Engineer: The target is a PIN domain-containing protein from the Terrabacteria group, possibly just one domain of it: MTLVNKPARPAITTKDYELAAEFFNTCRRNGVQGSNTDFLICAVAHRRGYSIYTTDKDFENFRSYIPVVLY

The starting binder is a nanobody, numbered sequentially along its chain: QVQLQESGGGLVQAGGSLRLSCAASGSGVSRAIFDWDRQAPGKQRELVATINSRNVPTYADSVKGRFTISRDNAKNTVYLQMNSLKPEDTAVYYCNAEIESYGGRIETYWGQGTQVTVSS

Predicted complex (target, then binder):
Amino acid sequence: MTLVNKPARPAITTKDYELAAEFFNTCRRNGVQGSNTDFLICAVAHRRGYSIYTTDKDFENFRSYIPVVLY
Amino acid sequence: QVQLQESGGGLVQAGGSLRLSCAASGSGVSRAIFDWDRQAPGKQRELVATINSRNVPTYADSVKGRFTISRDNAKNTVYLQMNSLKPEDTAVYYCNAEIESYGGRIETYWGQGTQVTVSS
């Protein structure tokens, strides 16, 4: 279960997808894999200044390489 | 209404530096997410750098270590410092802002662009 702190259904923009692609490349370059959905969540949260509340341990791995703020 | 005006583009030799400015005015600009994008002739527009409302920047891989995005909240101005320029950086550079409006809708505003040409 992965939740974004604040809005239940944040609007997703073209810029969110573009940043998600950059996050994917950054993590992959460092040996960390994740789903497109995971990186989109990270991009939306980063751009809007939200925290991510999740039980998915993959997000701890992302924190080393991209700006992820966890609960 | 939101207006964005880029400046600082020009012709520069490879290895040189330029600083782009984006002056923002209008409702909500202090809370905006700002991006610099670029588009070279015949190519798709690409993200260069983003800076969120908490002043945290992120960069495309192609510019990391060479470009720096920053913002001056007192002047509502966003900057792109471009160092170690390469001919591949030649493009029209666009400032854009995303602002959340009443009701949660995200509105995007674009400047007219400023040309950067890097000669070898």
């Amino acid at each position: 279960m992965t939740l974004v702190n604040k809005p239940a259904r944040p609007a997703i923009t073209t810029k969110d997808y573009e940043l998600a692609a950059e996050f994917f490349n950054t993590c992959r370059r460092n040996g960390v894999q994740g789903s497109n959905t995971d990186f989109l969540i990270c991009a939306v949260a980063h751009r809007r200044g939200y925290s991510i509340y999740t039980t998915d341990k993959d997000f701890e791995n992302f924190r080393s390489y991209i700006p992820v703020v966890l609960y | 209404q939101v207006q964005l005006q880029e400046s600082g583009g020009g012709l520069v030799q490879a290895g040189g530096s330029l600083r782009l400015s984006c002056a923002a005015s209008g409702s909500g600009v202090s809370r905006a997410i700002f991006d610099w994008d670029r588009q070279a002739p015949g190519k798709q527009r690409e993200l260069v750098a983003t800076i969120n409302s908490r002043n945290v920047p992120t960069y495309a891989d192609s510019v990391k270590g060479r470009f720096t995005i920053s913002r001056d909240n007192a002047k509502n101005t966003v900057y792109l410092q471009m160092n170690s320029l390469k001919p591949e950086d030649t493009a029209v550079y666009y400032c854009n802002a995303e602002i959340e409006s009443y009701g949660g809708r995200i509105e995007t505003y674009w400047g007219q662009g400023t040309q950067v040409t890097v000669s070898s």

How does it sit?

Analyst: All structures and binding outcomes here are computed predictions, with nothing measured. The binder lies against a largely helical surface. Its acidic D35, D37 and E98 form salt bridges with the target's K15 or R47, while its CDR2 loop covers the target's L19, F23 and H46 through G49.

Engineer: Does N52R in CDR2, with E98S in CDR3, make this binder stickier?

Analyst: No, it is predicted to be less sticky, so both mutations are dropped. The binder's N52 hydrogen-bonds to the backbone of target H46, and its E98 pairs with target R47. The variant cannot be placed reliably. Adding positive charge and removing negative charge beside an arginine could explain that, but neither mutation is isolated.

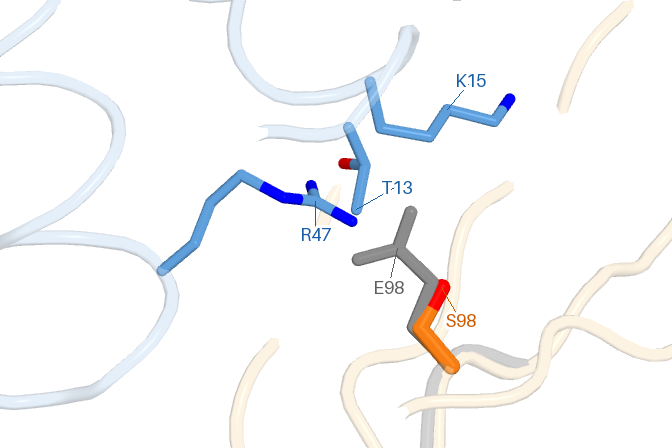
E98S is overlaid on the earlier pose near target T13, K15 and R47, with the old side chain gray, the new one orange and target residues blue. Dashes in these pictures mark polar contacts in a single prediction; the text goes by what most predictions agree on, which may be fewer bonds.

Engineer: Are S53N and T58V in CDR2, with E107D in CDR3, an improvement?

Analyst: Yes, a predicted improvement, and this becomes the running best. Valine gives up threonine's hydrogen bond to target H46 but nestles against L19, F23, H46 and P67, a mostly nonpolar patch that plausibly suits it. The binder's N53 only grazes target G49, and position 107 stays unengaged. Credit belongs to the set.

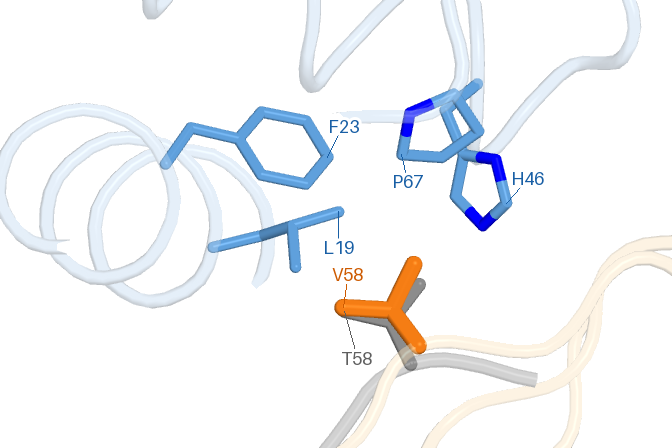
T58V is shown with target L19, F23, H46 and P67.

Engineer: Does G28I in CDR1 leave the target bound more firmly?

Analyst: Yes, more firmly in the prediction, and it is kept. Neither residue has a steady target contact, but the binder's E100 gains a hydrogen bond to target Y50. Replacing a flexible glycine may help indirectly by restraining the loop.

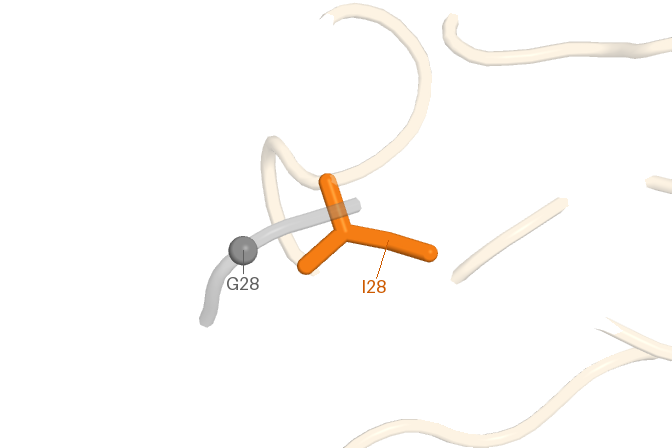
G28I is shown with the old binder overlaid on the new pose and no target residue close enough to draw.

Engineer: Could N53T and R54Y in CDR2 weaken the interaction?

Analyst: Yes, they likely weaken it, and neither is kept. Tyrosine rests on target G49 as arginine does, but threonine loses asparagine's light touch on R48 and G49. The binder's I106 also leaves target R48. Poorer coverage of that edge may be the cost.

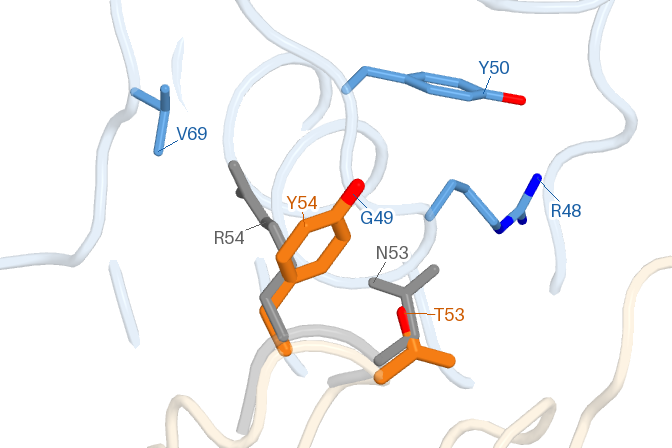
R54Y and N53T are shown with target R48, G49, Y50 and V69.

Engineer: Does D35E in CDR1, with T50S in CDR2, make a better binder?

Analyst: No, a far worse one by prediction, so the running best stands. Glutamate retains the salt bridges to target K15 and R47 but loses aspartate's packing against K15. Serine loses threonine's hydrogen bond to R47. Both swaps preserve the chemical class, suggesting that length and shape matter here too.

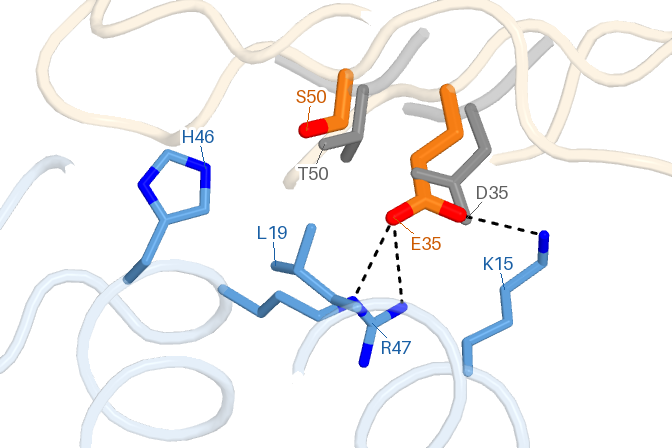
D35E and T50S are shown with target K15, L19, H46 and R47.

Engineer: Would it bind better or worse after N52R with N96S, at the base of CDR3?

Analyst: Far worse, the prediction says, and both are discarded. In the running best, binder N52 hydrogen-bonds to both the backbone and side chain of target H46, while binder N96 just brushes K15. The variant finds no dependable pose. Both trials containing N52R end this way, which casts suspicion on arginine, though it never appears alone.

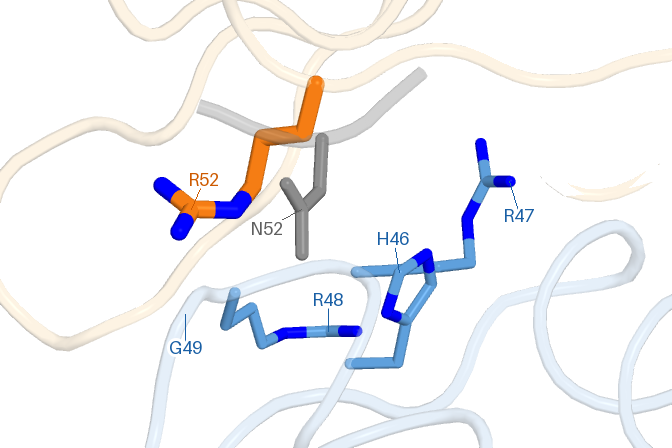
N52R is shown with target H46, R47, R48 and G49.

Engineer: Does R105L in CDR3 make it stickier?

Analyst: No, it is modelled as much less sticky and is not kept. Neither side chain steadily touches the target. The neighboring binder I106 loses its packing on target R48, and binder D61 its packing on R29, but the contacts do not explain so large a drop.

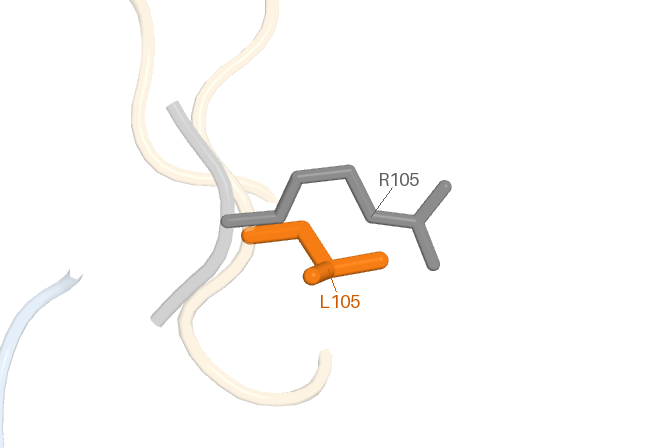
R105L is shown with no target residue close enough to draw.

Engineer: Would R31I and I33A in CDR1 improve on the running best?

Analyst: Yes, an improvement is predicted, and both carry forward. Position 31 stays out of contact, and the smaller alanine still rests on target R47. The binder's E98 gains a salt bridge to target R48, and its V56 trades packing on H46 for a backbone hydrogen bond. Less bulk and positive charge may ease the approach to those arginines.

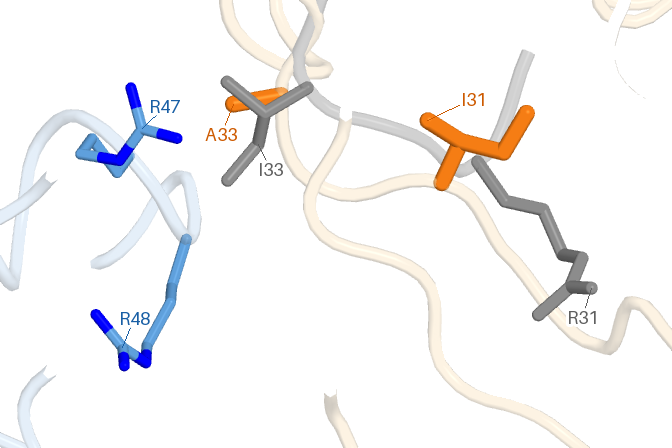
I33A and R31I are shown with target R47 and R48.

Engineer: Is the target held more firmly with V56I in CDR2 and R105S in CDR3?

Analyst: No, about as firmly in the prediction, so nothing is adopted. Isoleucine keeps valine's backbone hydrogen bond to target H46 and its packing on P67. Serine loses only a glancing contact with target R9. Both positions seem to tolerate these swaps.

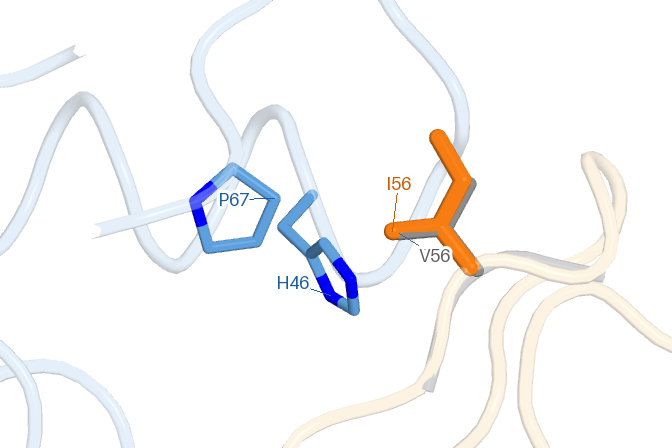
V56I is shown with target H46 and P67.

Engineer: Could N52L with N96W weaken the interaction?

Analyst: Yes, it likely weakens it greatly, and the running best stays. No reliable pose emerges. Leucine cannot make asparagine's side-chain hydrogen bonds to target H46, and tryptophan adds considerable bulk where binder N96 now lies against target K15. Either could be responsible.

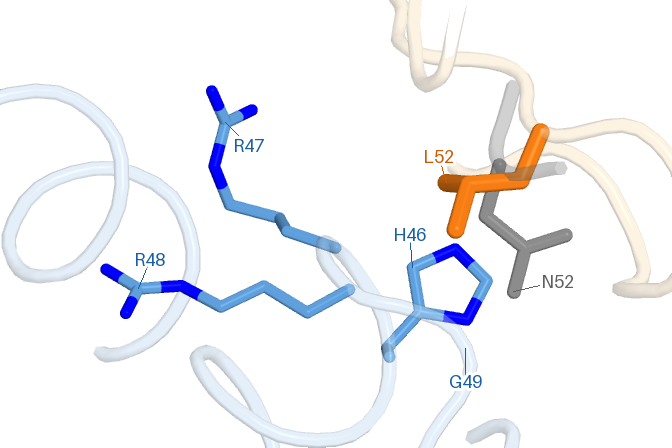
N52L is shown with target H46, R47, R48 and G49.

Engineer: Do D35N, V58M and the CDR3 mutation G104R make a better binder?

Analyst: No, a much worse one is predicted, and all are dropped. Neutral asparagine loses the salt bridges to target K15 and R47, methionine keeps F23 and P67 but loses L19, and arginine loses glycine's faint contact with R9. The pose shifts, and binder T50 bonds to target H46 instead of R47. Losing the acidic anchor is a plausible cause, though not an isolated one.

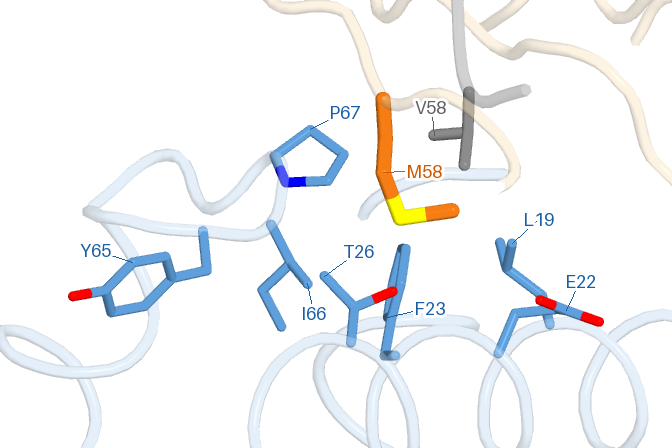
V58M is shown with nearby target residues including L19, F23 and P67.

Engineer: Would it bind better or worse after A32V in CDR1, R54K and N96D?

Analyst: Neither, it should be similar, so the running best is unchanged. Valine settles against target R48, and lysine keeps the hydrogen bond to G49's backbone but loses the packing there. The binder's new D96 pairs with target K15 while its D35 loses that salt bridge. Gains and losses appear to cancel.

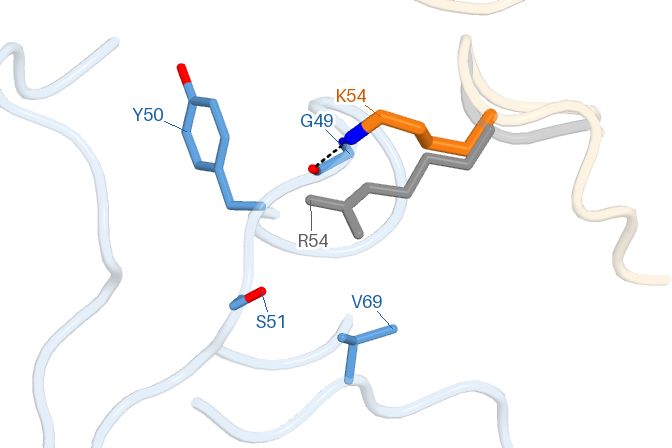
R54K is shown with target G49, Y50, S51 and V69.

Engineer: Do N53V and V56F, with T108D in CDR3, make it stickier?

Analyst: No, far less sticky by prediction, and none is kept. Valine loses the hydrogen bond that binder N53 now makes to target R48's backbone. Phenylalanine lies against target H46 and P67 but forfeits the backbone bond to H46, and aspartate makes only marginal contacts. Binder E98 also loses its bond to target T13. Extra nonpolar surface apparently cannot replace these hydrogen bonds.

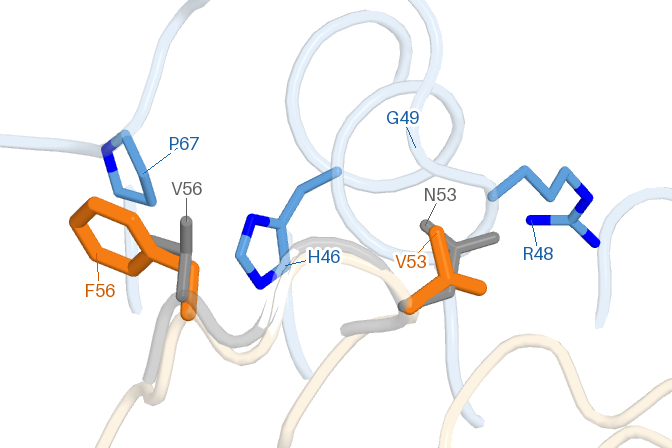
V56F and N53V are shown with target H46, R48, G49 and P67.

Engineer: Is R105L with T108S an improvement?

Analyst: Yes, a predicted improvement, giving a new running best. Leucine skims target R9 as arginine does, and serine gives up threonine's light contact with T13 and K15. The contacts offer no explanation. R105L alone is strongly unfavorable in the earlier design, so its effect may depend on T108S or the intervening CDR1 mutations.

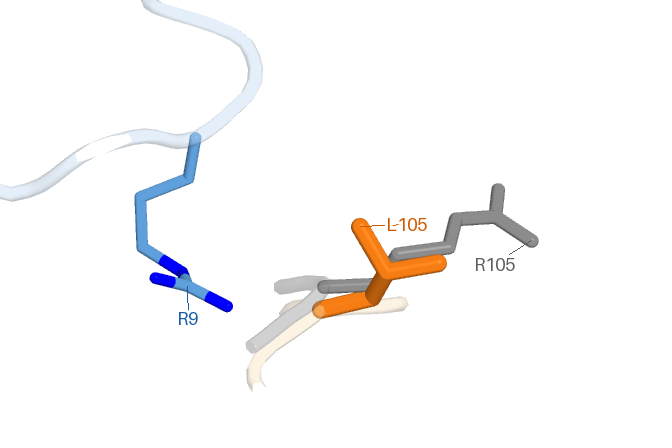
R105L is shown with target R9.

Engineer: Do S30D in CDR1 and Y102G in CDR3 leave the target bound more firmly?

Analyst: Yes, more firmly as modelled, and both are kept. Neither position steadily contacts the target before or after. Binder E98 gains packing on target K15 and E100 regains its bond to Y50, although T50 leaves target L19 and W110 leaves K15. Loop rearrangement or added negative charge might be helping.

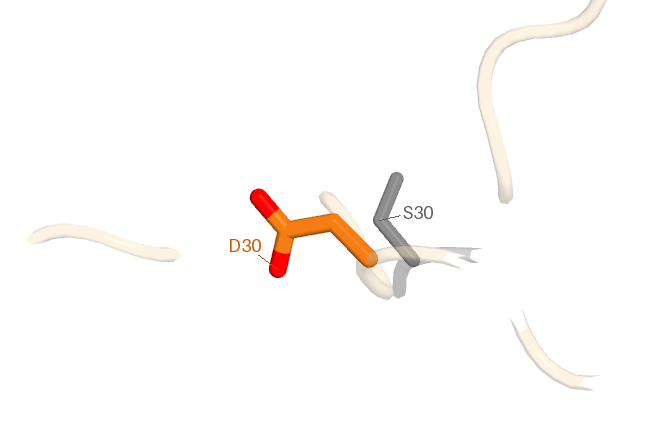
S30D is shown with no target residue close enough to draw.

Engineer: Could V58I weaken the interaction?

Analyst: Yes, it likely weakens it sharply, so valine stays. Isoleucine touches the same target residues, L19, F23, H46 and P67, yet binder V56 loses its backbone bond to H46 and E100 its bond to Y50. Despite some new contacts with target K15, the extra carbon seems to disturb a snug fit.

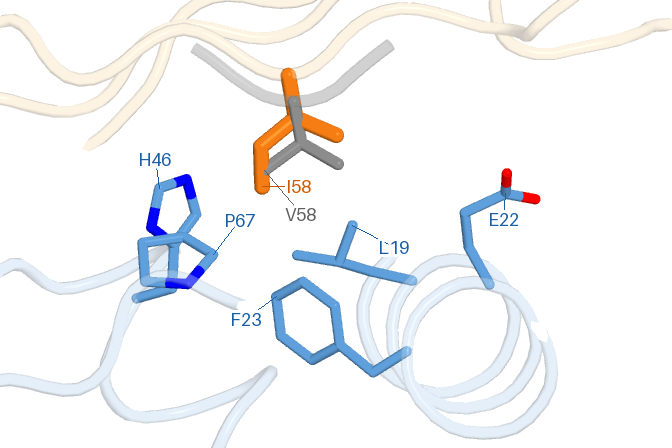
V58I is shown with target L19, E22, F23, H46 and P67.

Engineer: Which design is best overall?

Analyst: The one carrying G28I, S30D, R31I, I33A, S53N, T58V, Y102G, R105L, E107D and T108S. It is predicted to bind far better than the start, with a confidently modelled interface: QVQLQESGGGLVQAGGSLRLSCAASGSIVDIAAFDWDRQAPGKQRELVATINNRNVPVYADSVKGRFTISRDNAKNTVYLQMNSLKPEDTAVYYCNAEIESGGGLIDSYWGQGTQVTVSS

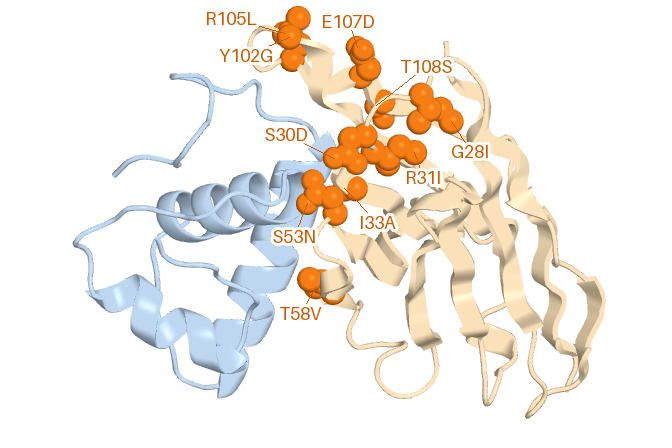
The final complex shows the target in pale blue, the binder in pale orange and side chains that differ from the start as orange spheres.

Engineer: What does this target want from a binder?

Analyst: The predictions favor acidic side chains facing the target's K15 and R47, supplied by binder D35, D37 and E98, with T50 hydrogen-bonding to R47. Along the target's H46 to S51 stretch, they favor hydrogen-bonding partners: binder N52, R54, E100 and the backbone of V56. The patch around target L19, F23 and P67 suits a compact nonpolar residue, valine at binder position 58.

The clearest thing to avoid is enlarging that valine. Replacing binder N52, altering D35 or T50, or putting an aromatic at 56 also looks risky, though that evidence comes from combined mutations. Loop positions with little target contact can still change predicted binding, so each needs judging in the design that carries it.